Side-chain replacements in a minibinder against a DUF4440 protein

The target is a DUF4440 domain-containing protein from Actinomycetes.

Target sequence: MTTHQHDEQTATGCAVVEALYSSLAEGDVPALLAGLDERIEWVVPPGLHYGGTYRGREQVLENVFSRFVTEWQDFTVAPAEIMQAGDRVVALGHYSATNLATGKPMRTRFVHIWRLRDGVPVHFETVLDTHTMVAAT

Starting minibinder, 68 residues: SAALPRRIWREKAEVLRENGSPDAIIDAMQFQQVARTGKASDEELERMLREFIRRYRERAKDKKKKKQ

Structure prediction before any mutation:
Amino acid sequence: MTTHQHDEQTATGCAVVEALYSSLAEGDVPALLAGLDERIEWVVPPGLHYGGTYRGREQVLENVFSRFVTEWQDFTVAPAEIMQAGDRVVALGHYSATNLATGKPMRTRFVHIWRLRDGVPVHFETVLDTHTMVAAT
Amino acid sequence: SAALPRRIWREKAEVLRENGSPDAIIDAMQFQQVARTGKASDEELERMLREFIRRYRERAKDKKKKKQ
């Protein structure tokens, strides 16, 4: 019995979320969207100009993911730690990018909070210091 | 990549604002992944971005012709 095999059996929610981040990092946006519940609620911090709650894959793509490529260059989502507490998976990491309008660099720590139901994300929220993103605009 | 001028990245973003279809957003996110990883040369990446810009500007022109 290997330690690797045991870890795989005990980290199901973390594995689901890790696969979503991998899809994003590879640019496989269809796989990323397909991994979300069709009625997912996606919360963007109110301190950002597009802050609010978006519902469903289409709203997430058009109102959240689009910002990665319309307002920023090299927008990177870099999770460093992923942990599970009940039906929640929490990822700690950093965003980094360069603002397209100003040329200013941005790097900020994020906390992503995923809520899963039957192994599928149904709610997502980003918590971060919105000032660090706004200051680069 | 830091080697590509921010001007062409801005032009890509402008095209997306003019044609923000799901396909255009998805294609743009793929290009950003390629640029971030460094797997494509700067010359290849610039060619890909110019092709993206041409493709989606032509789609915008075609929509205007059909409306007229």

All structures and binding outcomes described here are computational predictions, and none comes from an assay.

What does W9Y/K64R do to the starting design?

Prediction: The variant ranks better and becomes the template, the best design so far, on which further replacements are made. In the binder's first helix, Y9 rests against target Q73 just as tryptophan does. Position 64, in the third helix, has no lasting contact with the target as lysine or arginine. The contacts do not explain the gain, and neither replacement can take sole credit.

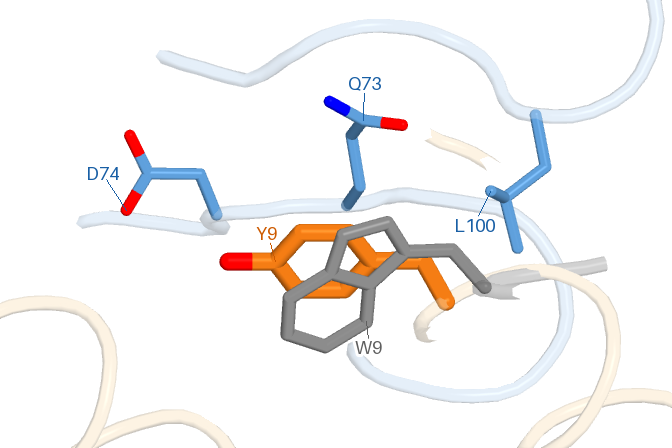
W9Y near target Q73, D74 and L100, with the old side chain in gray, the new one in orange and target residues in blue. These views use one predicted model apiece and draw its polar contacts as dashes; the text goes by what most predictions agree on, which may be fewer bonds.

How does the template respond to R17E/I25L?

Prediction: It ranks far worse. Binder R17, in the first helix, grazes target T70, and glutamate gives up that contact while reversing the charge. In the second helix, L25 meets the same target residues as I25, namely L61, E62 and S66. Leucine branches farther from the backbone and may fit this patch less well, but its effect cannot be separated from that of the charge change.

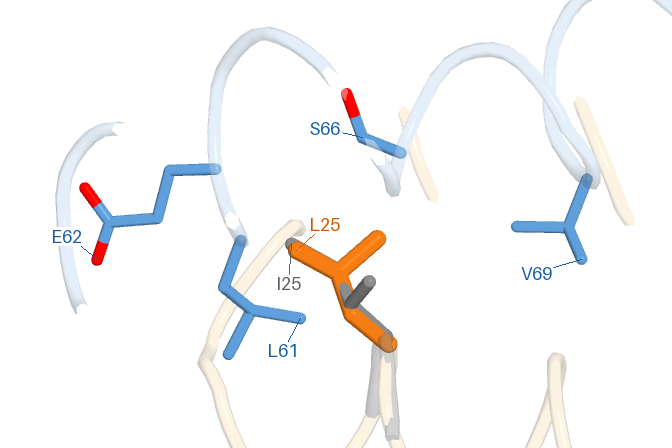
I25L beside target L61, E62, S66 and V69.

What if I25L has a different partner, in R6D/I25L?

Prediction: This step is predicted to impair binding. Binder R6, in the first helix, lies against target L100 and hydrogen-bonds to its backbone, whereas the much shorter aspartate bonds to target Q73. Binder L25 again keeps the neighbours of isoleucine. Two setbacks sharing I25L cast suspicion on leucine, although neither tests it alone.

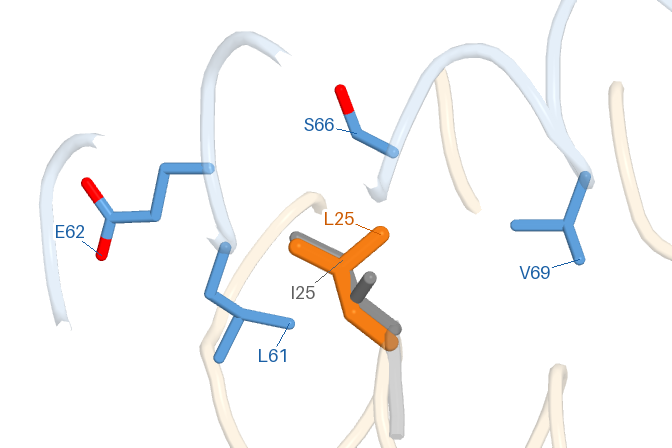
Binder replacement I25L with target L61, E62, S66 and V69.

How does M29I/Q32F, in the second helix, fare?

Prediction: It ranks worse than the template. Binder M29 sits among the hydrophobic target residues V29, F65, F68 and V69, and the shorter, branched isoleucine no longer reaches F68. Binder F32 stays against target V69 but has no side-chain amide to maintain the hydrogen bond from Q32 to the target F68 backbone. Either loss could matter, and a new contact between binder Y9 and target L100 evidently does not compensate.

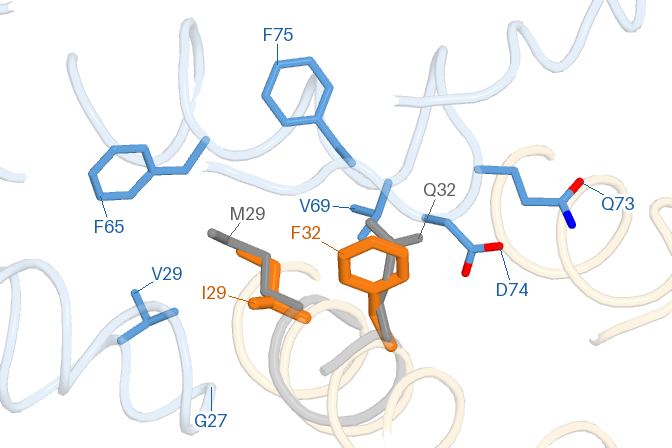
M29I/Q32F among target V29, F65, V69, Q73 and D74.

What follows from K12I/A13E in the first helix?

Prediction: The pair is predicted to be neutral, so the template stays. Binder position 12 only brushes target V69, whether lysine or isoleucine. E13 keeps alanine's contact with target T70 and extends to target L100, which binder R10 now also lies against. These added contacts bring no evident benefit.

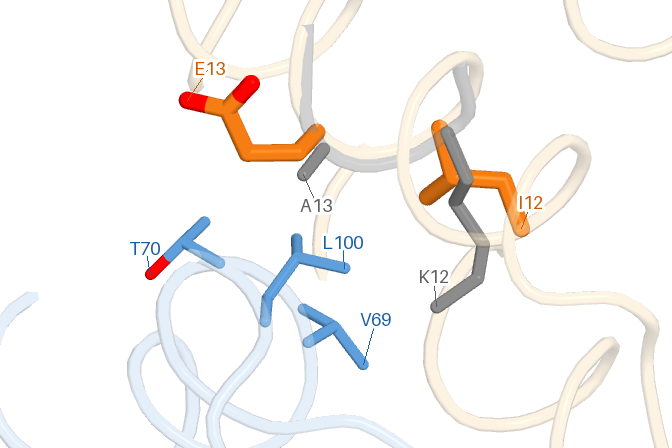
K12I/A13E with target V69, T70 and L100.

Where does P22I/R36L stand against the template?

Prediction: It ranks far worse. Early in the second helix, binder P22 skims target E58, L61 and E62, while isoleucine settles more firmly against E58 and L61. Farther along, binder R36 contacts target D74 and T76, but leucine retains only D74. Removing a positive charge beside that aspartate may be costly, as may losing a proline that could help start the helix.

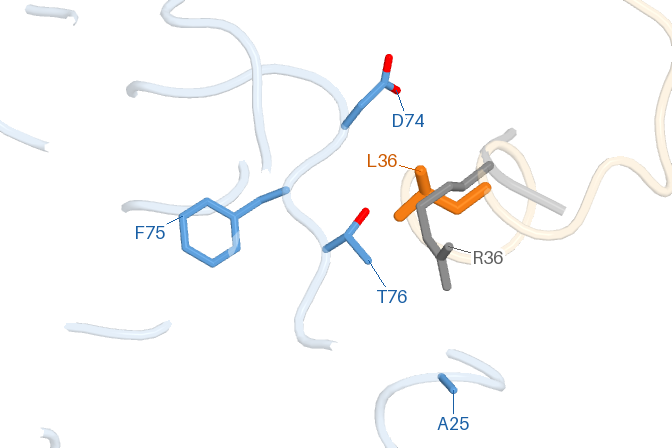
R36L near target A25, D74, F75 and T76.

What is the effect of R6S/Q33G?

Prediction: The step is predicted to be tolerated, with no gain to carry forward. Binder S6 exchanges arginine's hold on target L100 for a hydrogen bond to target Q73. Binder Q33 rests on target G27, whereas glycine makes only faint contact with target A25, E26 and G27. Nearby, binder R36 leaves target T76 and bonds to the backbone of target A25 and F75, while binder Q32 loses its bond to target F68. The gains and losses may roughly cancel.

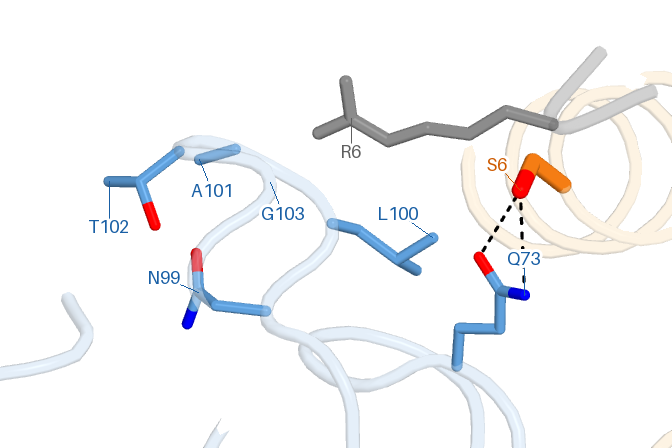
R6S with target Q73 and the loop from N99 to G103.

How does A13G/Q30R compare?

Prediction: These replacements are predicted to be deleterious. Without alanine's methyl group resting on target T70, binder G13 only grazes V69 and T70, and glycine also tends to weaken a helix. In the second helix, binder Q30 lies against target G27 and bonds to its backbone, while arginine merely brushes target G27 and P30. Both sites loosen, which may outweigh a new contact between binder Y9 and target L100.

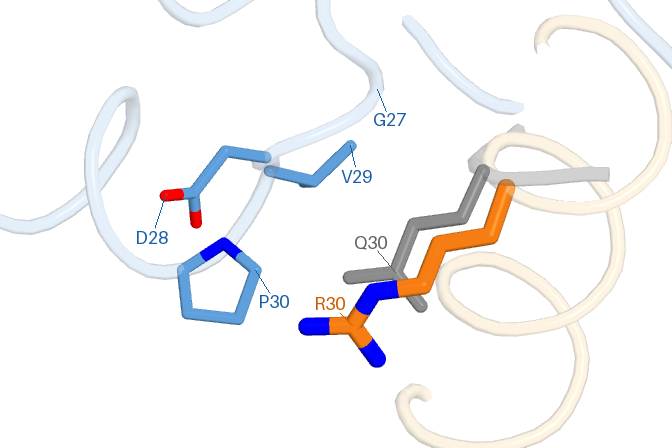
Q30R beside target G27, D28, V29 and P30.

What happens with R6V/A13R?

Prediction: The design ranks worse. Binder V6 loses arginine's interactions with target L100 and just reaches target Q73, while R13 stays on target T70 as alanine does. Elsewhere, binder Y9 gains a bond to the target D74 backbone, but binder L16 comes away from target V69. A shift of the first helix at the expense of hydrophobic contact is one possible cause.

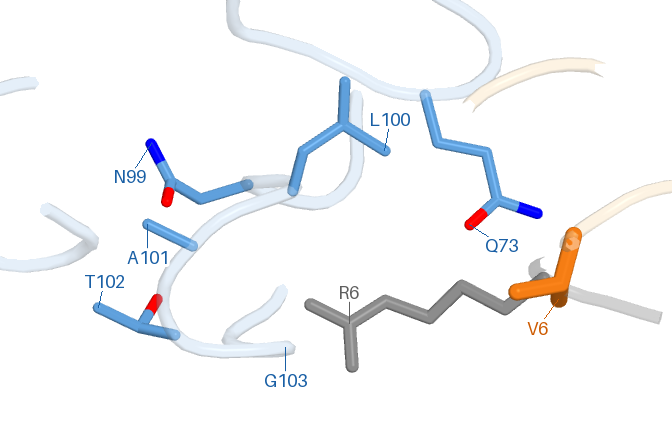
R6V near target Q73, L100 and A101.

And what of R6M/L16R?

Prediction: It is predicted to be severely damaging. The binder cannot be placed reliably on the target, so its new contacts are unknown. In the template, binder R6 holds target L100, and L16, in the first helix, covers target V69 and T70. Since R6 can be lost without net harm in R6S/Q33G, the likelier problem is a long, charged side chain where leucine meets nonpolar surface.

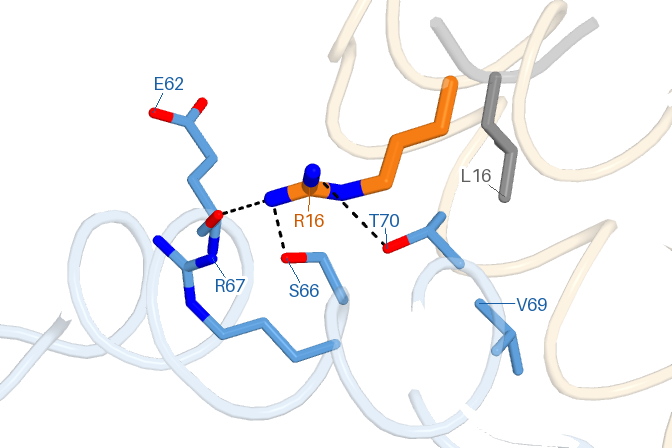
L16R with target E62, S66, R67, V69 and T70.

How does A13L/A28E affect the design?

Prediction: The variant ranks far below the template. Binder L13 contacts target L100 in place of T70. In the second helix, E28 remains against target V69, bringing a carboxylate to a hydrophobic spot otherwise served by a methyl group. Binder P22 gains contact with target E62, but binder I25 loses it, Y9 leaves target Q73, and R6 loses its bond to target L100. Such widespread changes suggest that one or both larger side chains disturb how the helices sit.

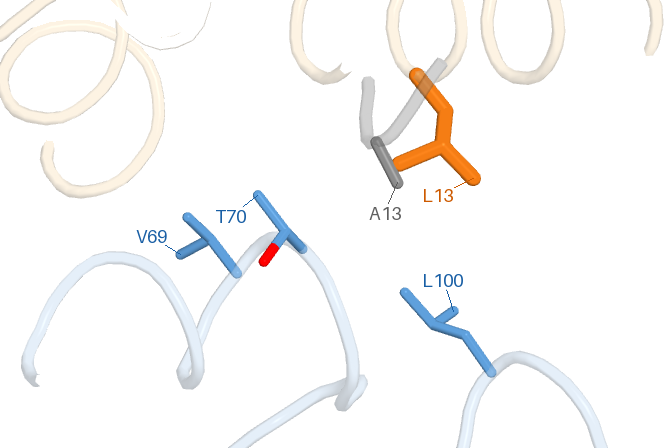
A13L beside target V69, T70 and L100.

What does R6A/Q33G yield?

Prediction: It ranks about level with the template, which is retained. Binder A6 lets go of target L100 and only skims Q73, and G33 again lies loosely by target A25, E26 and G27. Binder Q32 also loses its bond to target F68 and its contact with V69. The contacts do not explain why this costs so little, but the result suggests that neither R6 nor Q33 is essential.

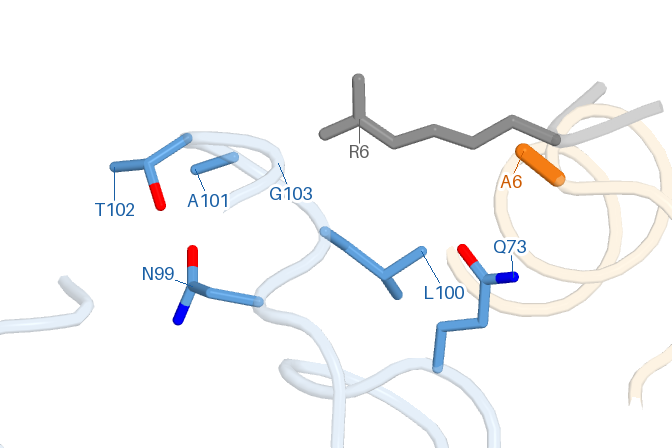
R6A with target Q73, L100 and A101.

How does the combination R6M/M29R fare?

Prediction: It is predicted to impair binding greatly. No dependable arrangement of the complex emerges, leaving only the old contacts as a guide. Binder R6, the partner of target L100, is gone, and arginine takes the place of M29 amid target V29, F65, F68 and V69. Burying a charge there is a plausible cause, though R6M is present in both steps that give no reliable complex and cannot be cleared.

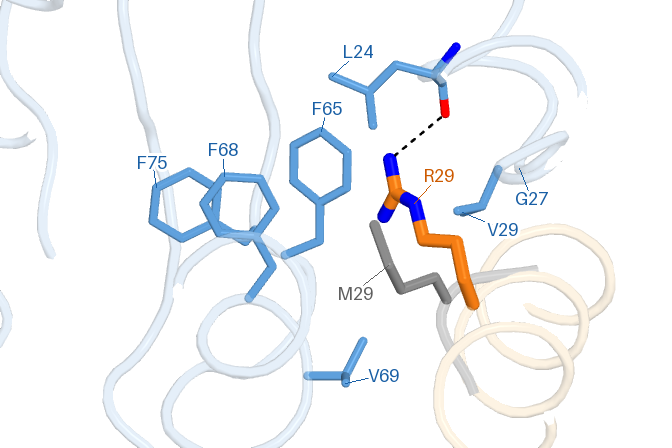
M29R among target L24, V29, F65, F68, V69 and F75.

What comes of R6E/I25S?

Prediction: This step is predicted to be strongly deleterious. Binder E6 gives up target L100 for a glancing contact with Q73. Small, polar S25 only grazes target L61 and S66, where isoleucine lies firmly across L61, E62 and S66. Farther along, binder A28 parts from target V69, Q32 loses its bond to target F68, and R36 leaves target T76. This pattern suggests that I25 helps seat the whole second helix, although E6 may share the blame.

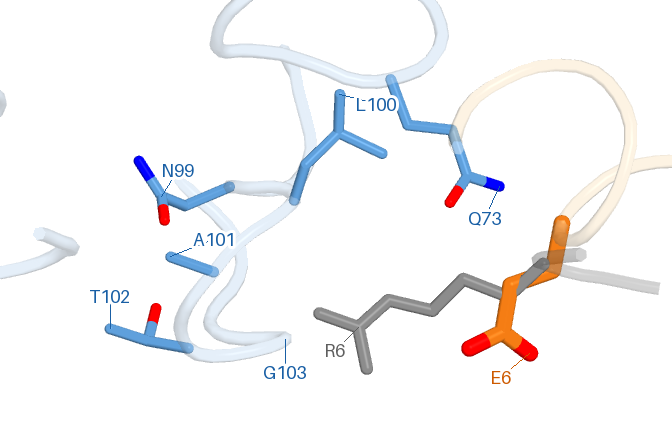
R6E near target Q73 and the loop from N99 to G103.

What does Y9H/R36K do to the template?

Prediction: The pair is predicted to improve binding, and this design becomes the template. Binder H9 keeps a ring against target Q73. K36 stays beside target D74 and, where arginine simply rests on T76, forms hydrogen bonds to target T76 and the F75 backbone. Binder R6 adds a bond to the target A101 backbone, while Q32 gains contact with target Q73 and a bond to the D74 backbone. The richer polar network may explain the gain, but neither replacement is tested alone.

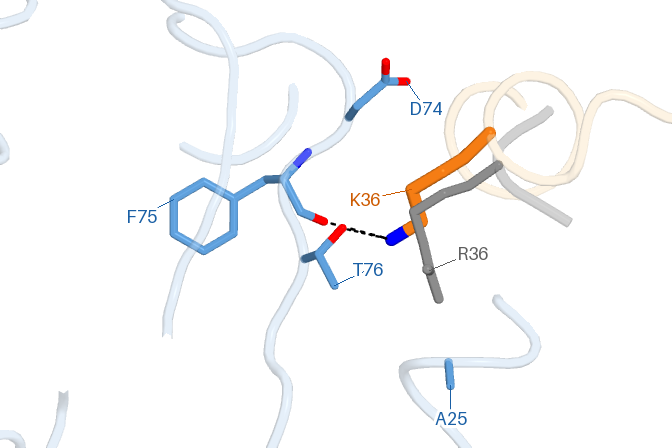
R36K beside target A25, D74, F75 and T76.

How does this template take L16V/P22A?

Prediction: The step is predicted to be neutral and is not kept. The shorter binder V16 holds target T70 but loses V69, and A22 brushes only target L61, where proline also skims E58 and E62. Binder R17 settles against target T70, perhaps making up some of the loss. Smaller nonpolar residues seem acceptable at both positions, at least together.

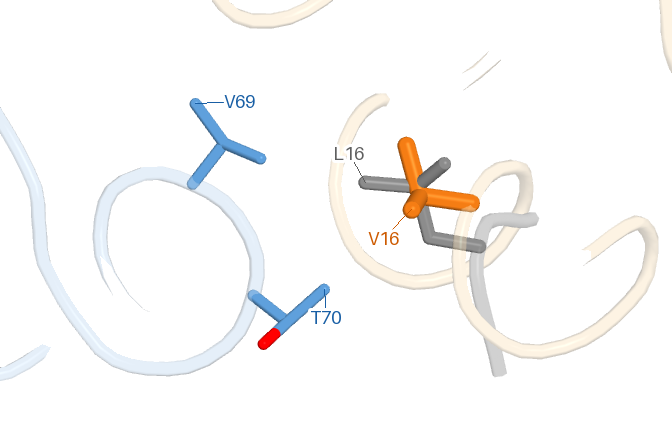
L16V with target V69 and T70.

Which design ranks best overall?

It is the one produced by W9Y/K64R followed by Y9H/R36K, which amounts to W9H/R36K/K64R. It ranks far better than the starting design, and its interface is predicted with confidence.

Final sequence: SAALPRRIHREKAEVLRENGSPDAIIDAMQFQQVAKTGKASDEELERMLREFIRRYRERAKDKRKKKQ

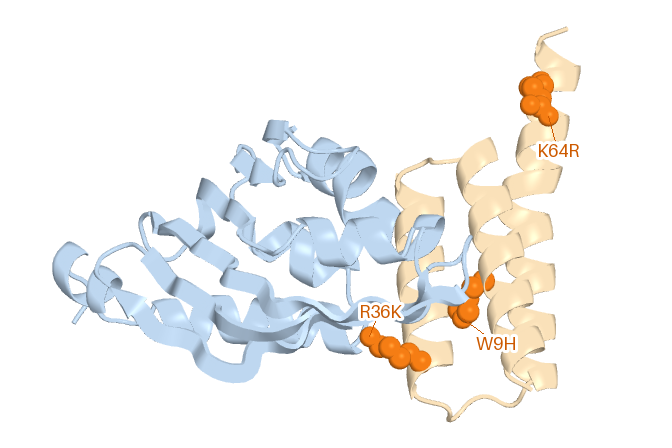
The whole final complex, with the target in pale blue, the binder in pale orange and the side chains of W9H/R36K/K64R as orange spheres.

What does this target want from a binder?

The predictions favor a nonpolar core, with binder M29 reaching among target V29, F65, F68 and V69, I25 lying across target L61, E62 and S66, and a small A28 against target V69. Binder I26, never varied, adds contact with target V29, P30 and L61. From the first helix, leucine or valine at position 16 covers target T70, alongside A13 and R17.

Around this core, they favor polar side chains that can bond to the target backbone, with binder Q32 at target F68 and D74, and K36 at target F75, close to D74 and T76. Binder H9 supplies a ring against target Q73. Binder R6 and R10 hold the target loop at L100, although serine or alanine at position 6 is tolerated together with Q33G.

Because every step pairs two replacements, the cautions are inferences. The predictions argue against charge at binder positions 16, 28 and 29, leucine or serine at 25, and hydrophobic residues in place of the hydrogen-bond donors at 32 and 36.